Q: The target is large ribosomal subunit protein uL10 from Lactobacillaceae.

Target sequence: MSEQTVAIKAKKVASVTEELKNASSIVIINYRGLTVAEVTDLRQQLRDEGVKMEVIKNKVMDRAAAEAGFDDLKPTFNGPTAVVFSSEDPVAGPKIVHNFAKTNDKLKLKGGVIDGEVASLEEITAYAALPSREELLSTLANILQAPVRNFAYGVKAIADKKQSDDGDAA

Starting minibinder sequence: ESILEKIIKSLSEAIKKLEKLIEELKRMIEKLKKSSSYRSFKSFIEFLKELLEATEKAKKTFKEMREIVKEALASQ

Predicted structure:
């Protein structure tokens, strides 16, 4: 009887430990006071970016975090907590929950993990506010594009005038 | 406004935008280096430093191009 319960819990701890180790970023949030509609909306936004939100019992998180080497994360495992796992894009989860919290003051970010290092609330918030690598590269590319376009227009104008002058000479 | 004047204006506008981007990148790097979690931001800081270098080179190139076009305009 309780042997089966212990085995199920151990499997859950092992599963969560693997998720913690494999995530590119992790955000710990408090969702107390959110309506079912608001939680559903948040889950949908996360799902659209391939990010997983999972409610995990605090005792399971305590053990999984210890096994994953994230002991410093343990102070965040109190009250109604959820865990946001970003697997491919480490910025996706942090940005979505940060932006959601801007328009819903009941959602609280508590901390997380970035690049395998435990991060405070302040660090997660700062990370979430950073522009993405793609955004920064696009910004530079857009700046470079205008002078190139104007050179091309200038070359076309010269070519068009030369073609007209040749026609007049005939 | 001549074609050369339009090119000079476009380069000047791009140089201003590059200067703004350089300042923003420097500010982000400085802020992240002072963070107690510098290790968490290490790979992003390295990216910012590379982007800063590329942006500074682009600005230098556009300034050189602008001087060349200004000389061409003055010789007309």
């Amino acid at each position: 009887m309780s042997e089966q319960t212990v085995a199920i819990k151990a499997k859950k701890v092992a599963s969560v430990t693997e998720e913690l180790k494999n995530a590119s970023s992790i955000v710990i949030i408090n969702y107390r006071g959110l309506t079912v509609a608001e939680v559903t909306d948040l889950r949908q936004q996360l799902r659209d970016e391939g990010v997983k939100m999972e409610v995990i019992k605090n005792k399971v998180m305590d053990r999984a975090a210890a096994e994953a080497g994230f002991d410093d994360l343990k102070p965040t495992f109190n009250g109604p907590t959820a865990v946001v796992f970003s697997s491919e894009d480490p910025v996706a989860g942090p940005k979505i929950v940060h932006n959601f919290a801007k328009t819903n003051d009941k959602l609280k970010l508590k901390g997380g993990v970035i690049d395998g290092e435990v991060a405070s609330l302040e660090e997660i918030t700062a990370y979430a506010a950073l522009p993405s690598r793609e955004e920064l590269l696009s910004t530079l590319a857009n700046i470079l594009q205008a002078p190139v376009r104007n050179f091309a227009y200038g070359v076309k104008a010269i070519a068009d005038k030369k073609q007209s002058d040749d026609g007049d000479a005939a | 406004e001549s074609i050369l004047e339009k090119i000079i204006k476009s380069l000047s506008e791009a140089i201003k935008k590059l200067e703004k981007l350089i300042e923003e990148l420097k500010r982000m790097i400085e802020k992240l280096k002072k963070s107690s979690s510098y290790r968490s931001f290490k790979s992003f800081i390295e990216f910012l430093k590379e982007l800063l270098e590329a942006t500074e080179k682009a600005k230098k190139t556009f300034k050189e191009m602008r001087e060349i076009v200004k000389e061409a305009l003055a010789s007309q």

A: All structures here are computed, as is every verdict on whether binding rises, falls or holds; nothing is measured.

Q: What does F to L at position 62, in the binder's second helix, do?

A: Predicted binding is about the same. F62 rests against the target's L144 and P147, which the smaller leucine only grazes. That looser fit seems tolerable, and the starting sequence remains the working design.

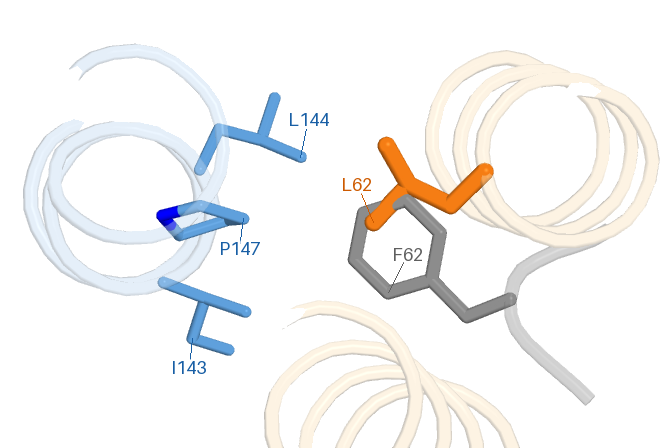
F to L at position 62, with the old side chain in gray, the new one in orange and target residues I143, L144 and P147 in blue. Dashes in these pictures mark polar contacts in a single prediction; the text follows the consensus of the predictions, so the two can differ.

Q: And R to K at position 39, near the start of that helix?

A: This mutant is predicted to hold level. R39 forms a salt bridge with the target's E117, while lysine, despite the same charge, finds no stable partner. The bridge therefore appears to contribute little.

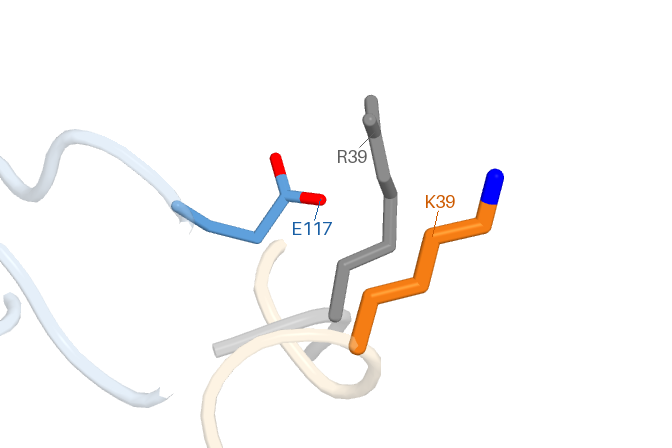
R to K at position 39, beside target residue E117.

Q: What about S to D at position 36, in the binder's loop, with F to H at position 41 in the second helix?

A: The pair brings a predicted loss. Aspartate gives up serine's hydrogen bond to the target's E123, and histidine keeps phenylalanine's contact with target Y127 but not with E123. The binder's S43 also loses its hydrogen bond to target D115. Charge repulsion near E123 or a smaller, more polar ring could be responsible, but neither substitution is tested alone.

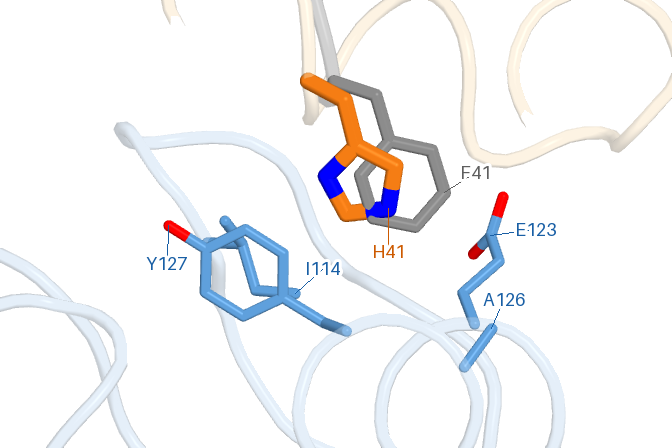
F to H at position 41, with target residues I114, E123, A126 and Y127.

Q: How does K to V at position 6 in the first helix fare, together with S to V at position 37 in the loop?

A: The prediction hardly moves. K6 only brushes the target's N150, so valine has little to lose there. V37 still lies against target E123, but without serine's hydrogen bonds, which suggests they are dispensable. Elsewhere, the binder's L51 and T55 pick up target L140.

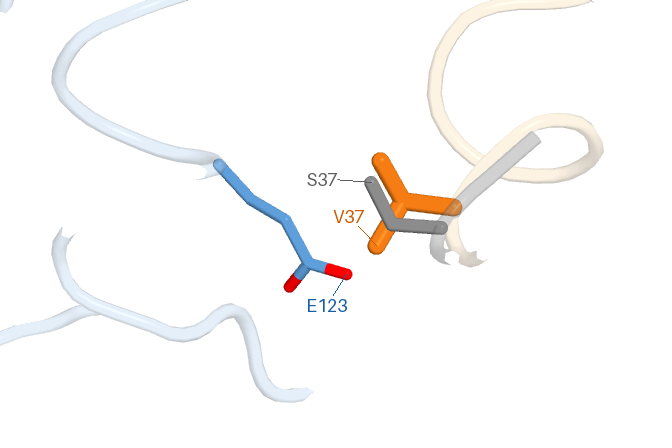
S to V at position 37, next to target residue E123.

Q: What comes of A to L at position 58, in the second helix?

A: Neither a gain nor a loss is predicted. Alanine scarcely reaches the target's L144, whereas leucine settles against both L140 and L144. The added hydrophobic contact brings no evident benefit, so the working design keeps alanine.

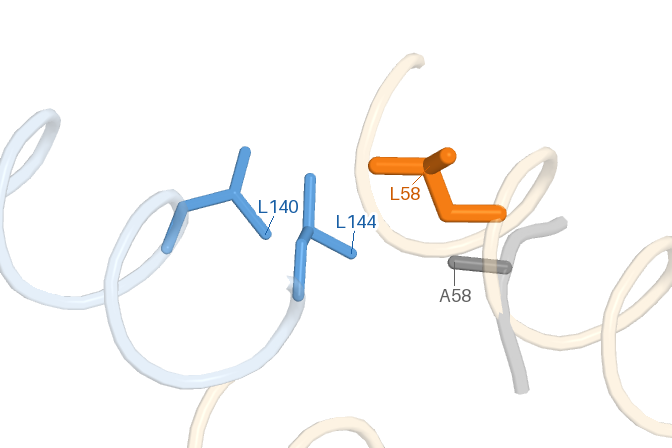
A to L at position 58, with target residues L140 and L144.

Q: And F to Q at position 47, in the same helix?

A: That gives a predicted loss. F47 lies across the target's R133, L136 and L137, while glutamine just skims R133. The likely reason is that a polar amide cannot replace a broad nonpolar ring as cover for those leucines.

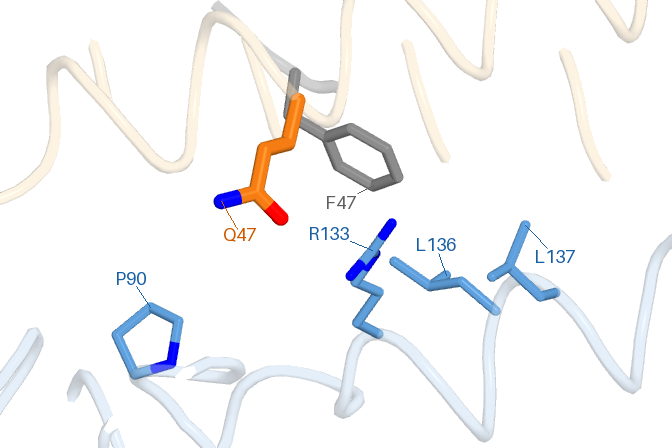
F to Q at position 47, with target residues P90, R133, L136 and L137.

Q: Suppose a mutant combines L to F at position 11 with L to R at position 48, one in each helix?

A: Computed binding stays much as it was. Phenylalanine meets the target's P147 just as leucine does. Arginine makes fuller contact with target L136 than L48 did and hydrogen bonds to the backbone of P131. Burying part of a charged side chain may offset that bond, though the separate effects are unknown.

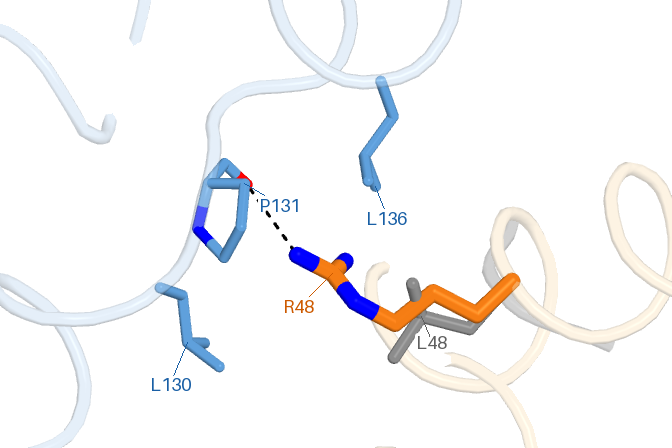
L to R at position 48, with target residues L130, P131 and L136.

Q: Back at the start of the second helix, what does R to I at position 39 do?

A: It is neutral in the prediction. The salt bridge with the target's E117 gives way to simple packing against that residue. As with lysine, the bridge looks optional, and the working design is still the starting sequence.

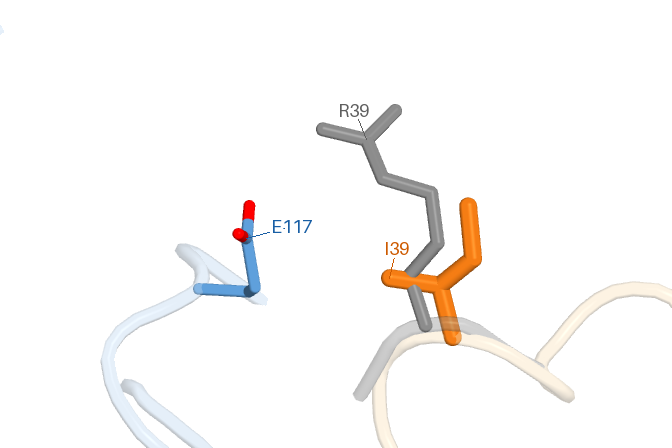
R to I at position 39, beside target residue E117.

Q: What about S to Y at position 40 with L to I at position 51, both in the second helix?

A: This mutant shows a predicted gain and becomes the working design. Serine touches only the target's I114. Tyrosine also reaches E117, V118, A119 and E123, and hydrogen bonds to E123 and the backbone of V118. Meanwhile, position 51 shifts from target L136 to L137, and the binder's S36 and S37 let go of E123.

A large ring with a polar tip plausibly suits this mixed polar and nonpolar surface, but the gain belongs to the pair, and both substitutions carry forward.

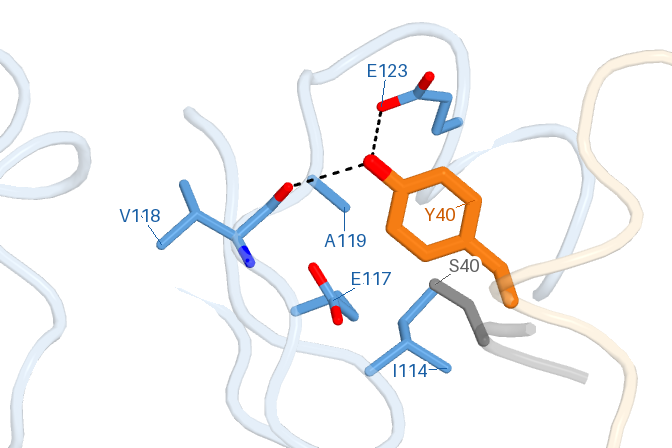
S to Y at position 40, with target residues I114, E117, V118, A119 and E123.

Q: From there, what happens with A to K at position 14, in the first helix?

A: A large loss is predicted. Alanine's methyl group sits against the target's P147. Lysine touches I143 as well, but the binder's I7, L11 and L21 lose contact with target F151, P147 and I143, respectively. A long, charged side chain probably fits poorly where the helices approach so closely.

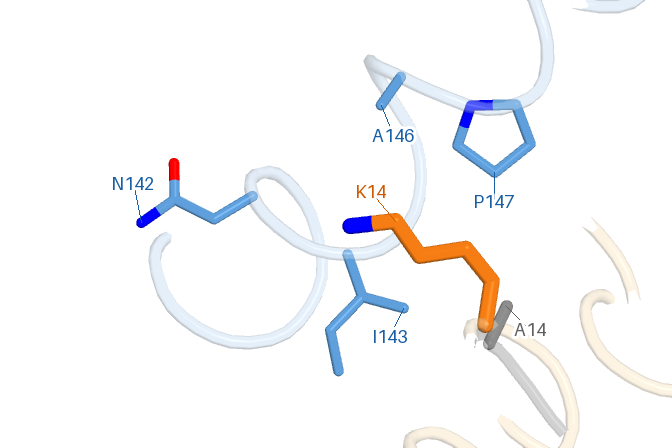
A to K at position 14, with target residues N142, I143, A146 and P147.

Q: And A to V at position 14, paired with K to L at position 17 one turn along?

A: Here too the predicted loss is large. Valine stays on the target's P147 and leucine takes over lysine's contact with I143, while the binder's L11 comes away from P147. These modest shifts do not explain so large an effect. Branched valine may crowd the site or weaken the helix, but a role for L17 cannot be excluded.

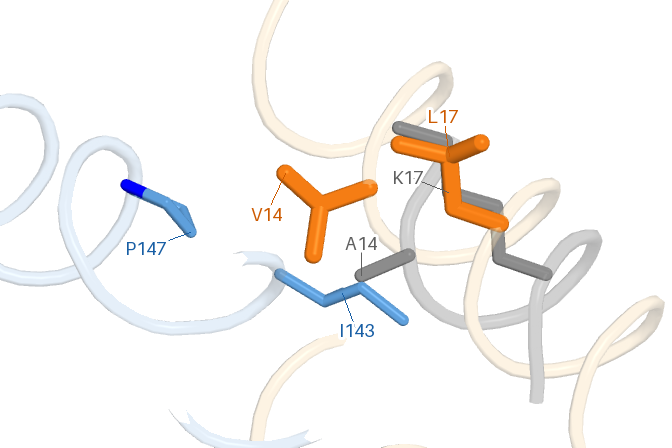
A to V at position 14 and K to L at position 17, with target residues I143 and P147.

Q: What does the first helix make of I to F at position 3 plus K to G at position 16?

A: Modelled binding is essentially unchanged. Phenylalanine keeps isoleucine's contact with the target's G154 and adds I158, while position 16 has no lasting contact either way. Glycine tends to destabilize helices and could mask a small benefit. Neither substitution is kept.

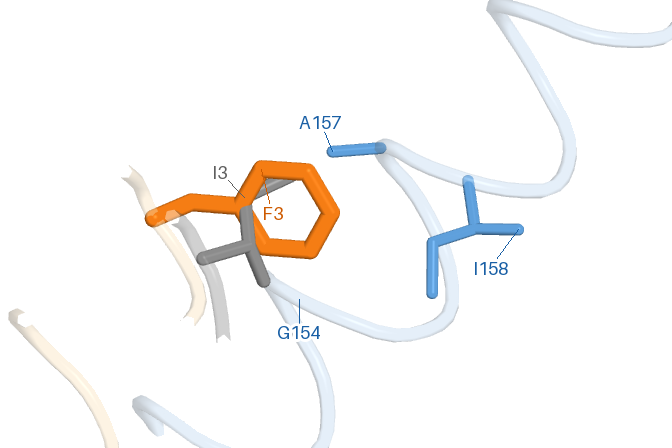
I to F at position 3, with target residues G154, A157 and I158.

Q: How about A to E at position 14 with L to D at position 21, also in the first helix?

A: The result is a large predicted loss. The mutant cannot be placed on the target with confidence, so its contacts are unknown. In the working design, A14 meets target P147, and L21 lies against T139, L140 and I143. Putting carboxylates on this mostly nonpolar face is probably costly, though the blame cannot be divided between them.

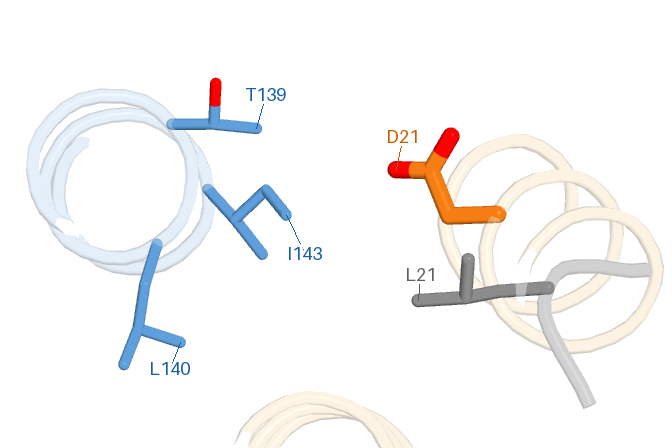
L to D at position 21, with target residues T139, L140 and I143.

Q: What follows from I to Q at position 51, in the second helix?

A: Predicted binding holds steady. Isoleucine presses against the target's L137, whereas glutamine makes only glancing contact with L136, L137 and L140. New contacts from the binder's L48, F62 and V69 may compensate, or the position may simply be forgiving. The working design retains I51.

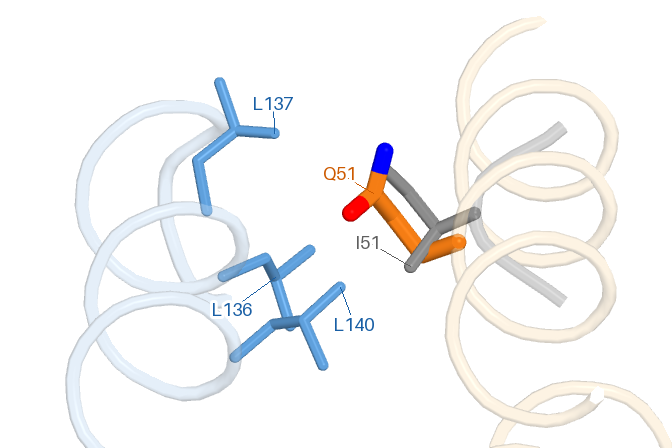
I to Q at position 51, with target residues L136, L137 and L140.

Q: And F to Y at position 41?

A: It yields a predicted gain, and Y41 joins the working design. Both rings lie against the target's Y127 and L130, and the binder's R39 loses its salt bridge to target E117. No hydrogen bond to the target appears for the added hydroxyl, so the contacts leave this gain unexplained.

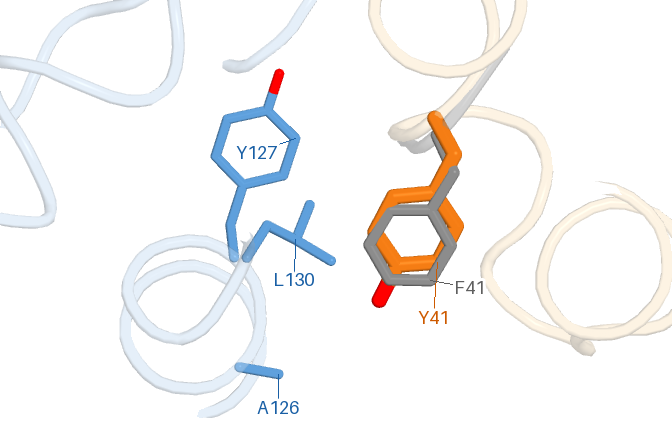
F to Y at position 41, with target residues A126, Y127 and L130.

Q: What about A to M at position 14 together with F to M at position 44, in the second helix?

A: This mutant suffers a large predicted loss. M14 reaches the target's L144 and F151 as well as P147, but the binder's L11 and F62 both lose P147. M44 keeps target L130 and P131 while giving up phenylalanine's contacts with V91 and L136. Crowding at 14 would fit the other mutants there, although removing the ring at 44 may also matter.

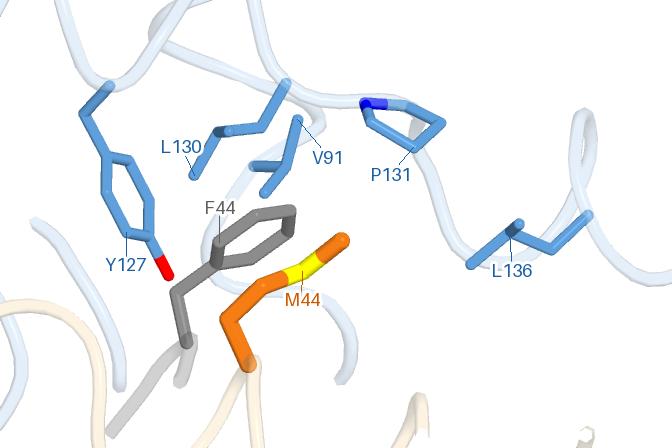
F to M at position 44, with target residues V91, Y127, L130, P131 and L136.

Q: How does K to R at position 17 compare?

A: It comes out about even in predicted binding. Both side chains lean on the target's I143, presumably through the hydrocarbon stretch below their charged tips. The working design keeps lysine.

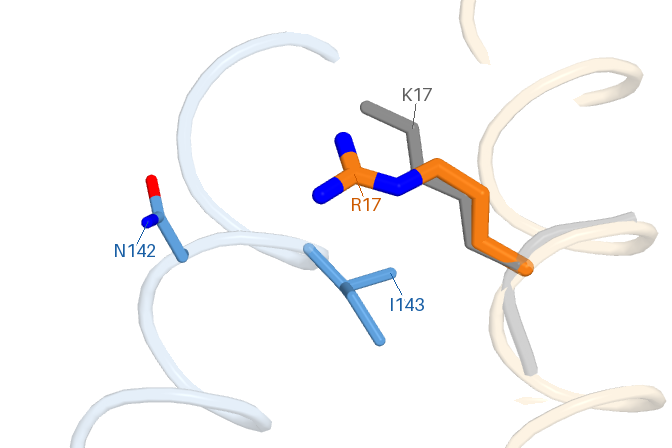
K to R at position 17, with target residues N142 and I143.

Q: And E to R at position 24 in the first helix, with V to T at position 69 in the second?

A: No appreciable change is predicted, and neither is carried forward. E24 has no stable target contact, and arginine only brushes the target's P131. Neither valine nor threonine at 69 engages the target consistently here, so both positions appear peripheral.

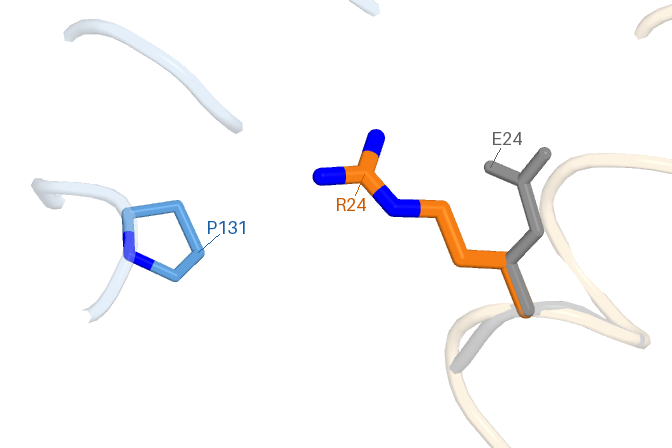
E to R at position 24, near target residue P131.

Q: Which design is best overall?

A: It is the working design carrying S to Y at position 40, F to Y at position 41 and L to I at position 51. Its predicted gain over the start is large, and its interface is modelled with confidence.

Final sequence: ESILEKIIKSLSEAIKKLEKLIEELKRMIEKLKKSSSYRYYKSFIEFLKEILEATEKAKKTFKEMREIVKEALASQ

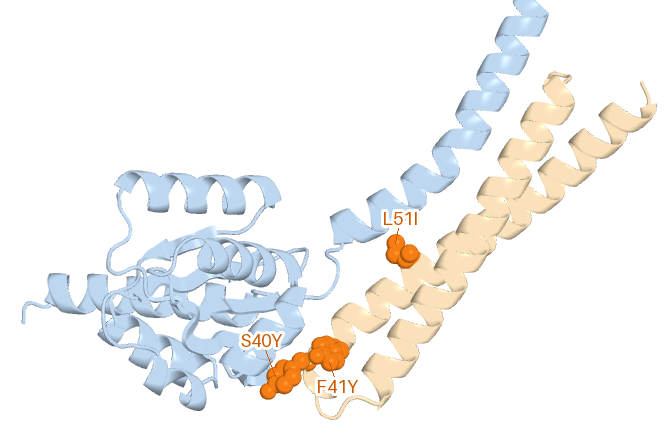
The whole final complex, with the target in pale blue, the binder in pale orange and the side chains that differ from the start as orange spheres.

Q: What does this target want from a binder?

A: The predictions favor a largely nonpolar face along the target's helix from L136 to G154. The binder's first helix supplies I3, I7, L11, A14, L18 and L21, with S10 hydrogen bonding to target A146 and N150. The second adds I51, T55 and F62, although 51 tolerates glutamine and 62 tolerates leucine.

They also favor an aromatic cluster early in the binder's second helix. Y40 spans the target's strand residues and hydrogen bonds to V118 and E123. Tyrosine is preferred to phenylalanine at 41, against target Y127 and L130. F44 covers target V91, L130, P131 and L136, and F47 covers R133, L136 and L137.

Above all, the predictions favor keeping alanine at 14, opposite target P147. Every mutant with a larger residue there shows a large predicted loss, though only lysine is tested alone. They also argue against glutamine at 47 and, less certainly because the substitutions come in pairs, against aspartate at 21 or 36, histidine at 41 and methionine at 44. The salt bridge from 39 and extra bulk at 58 make little predicted difference, so an added contact does not by itself mean a better design.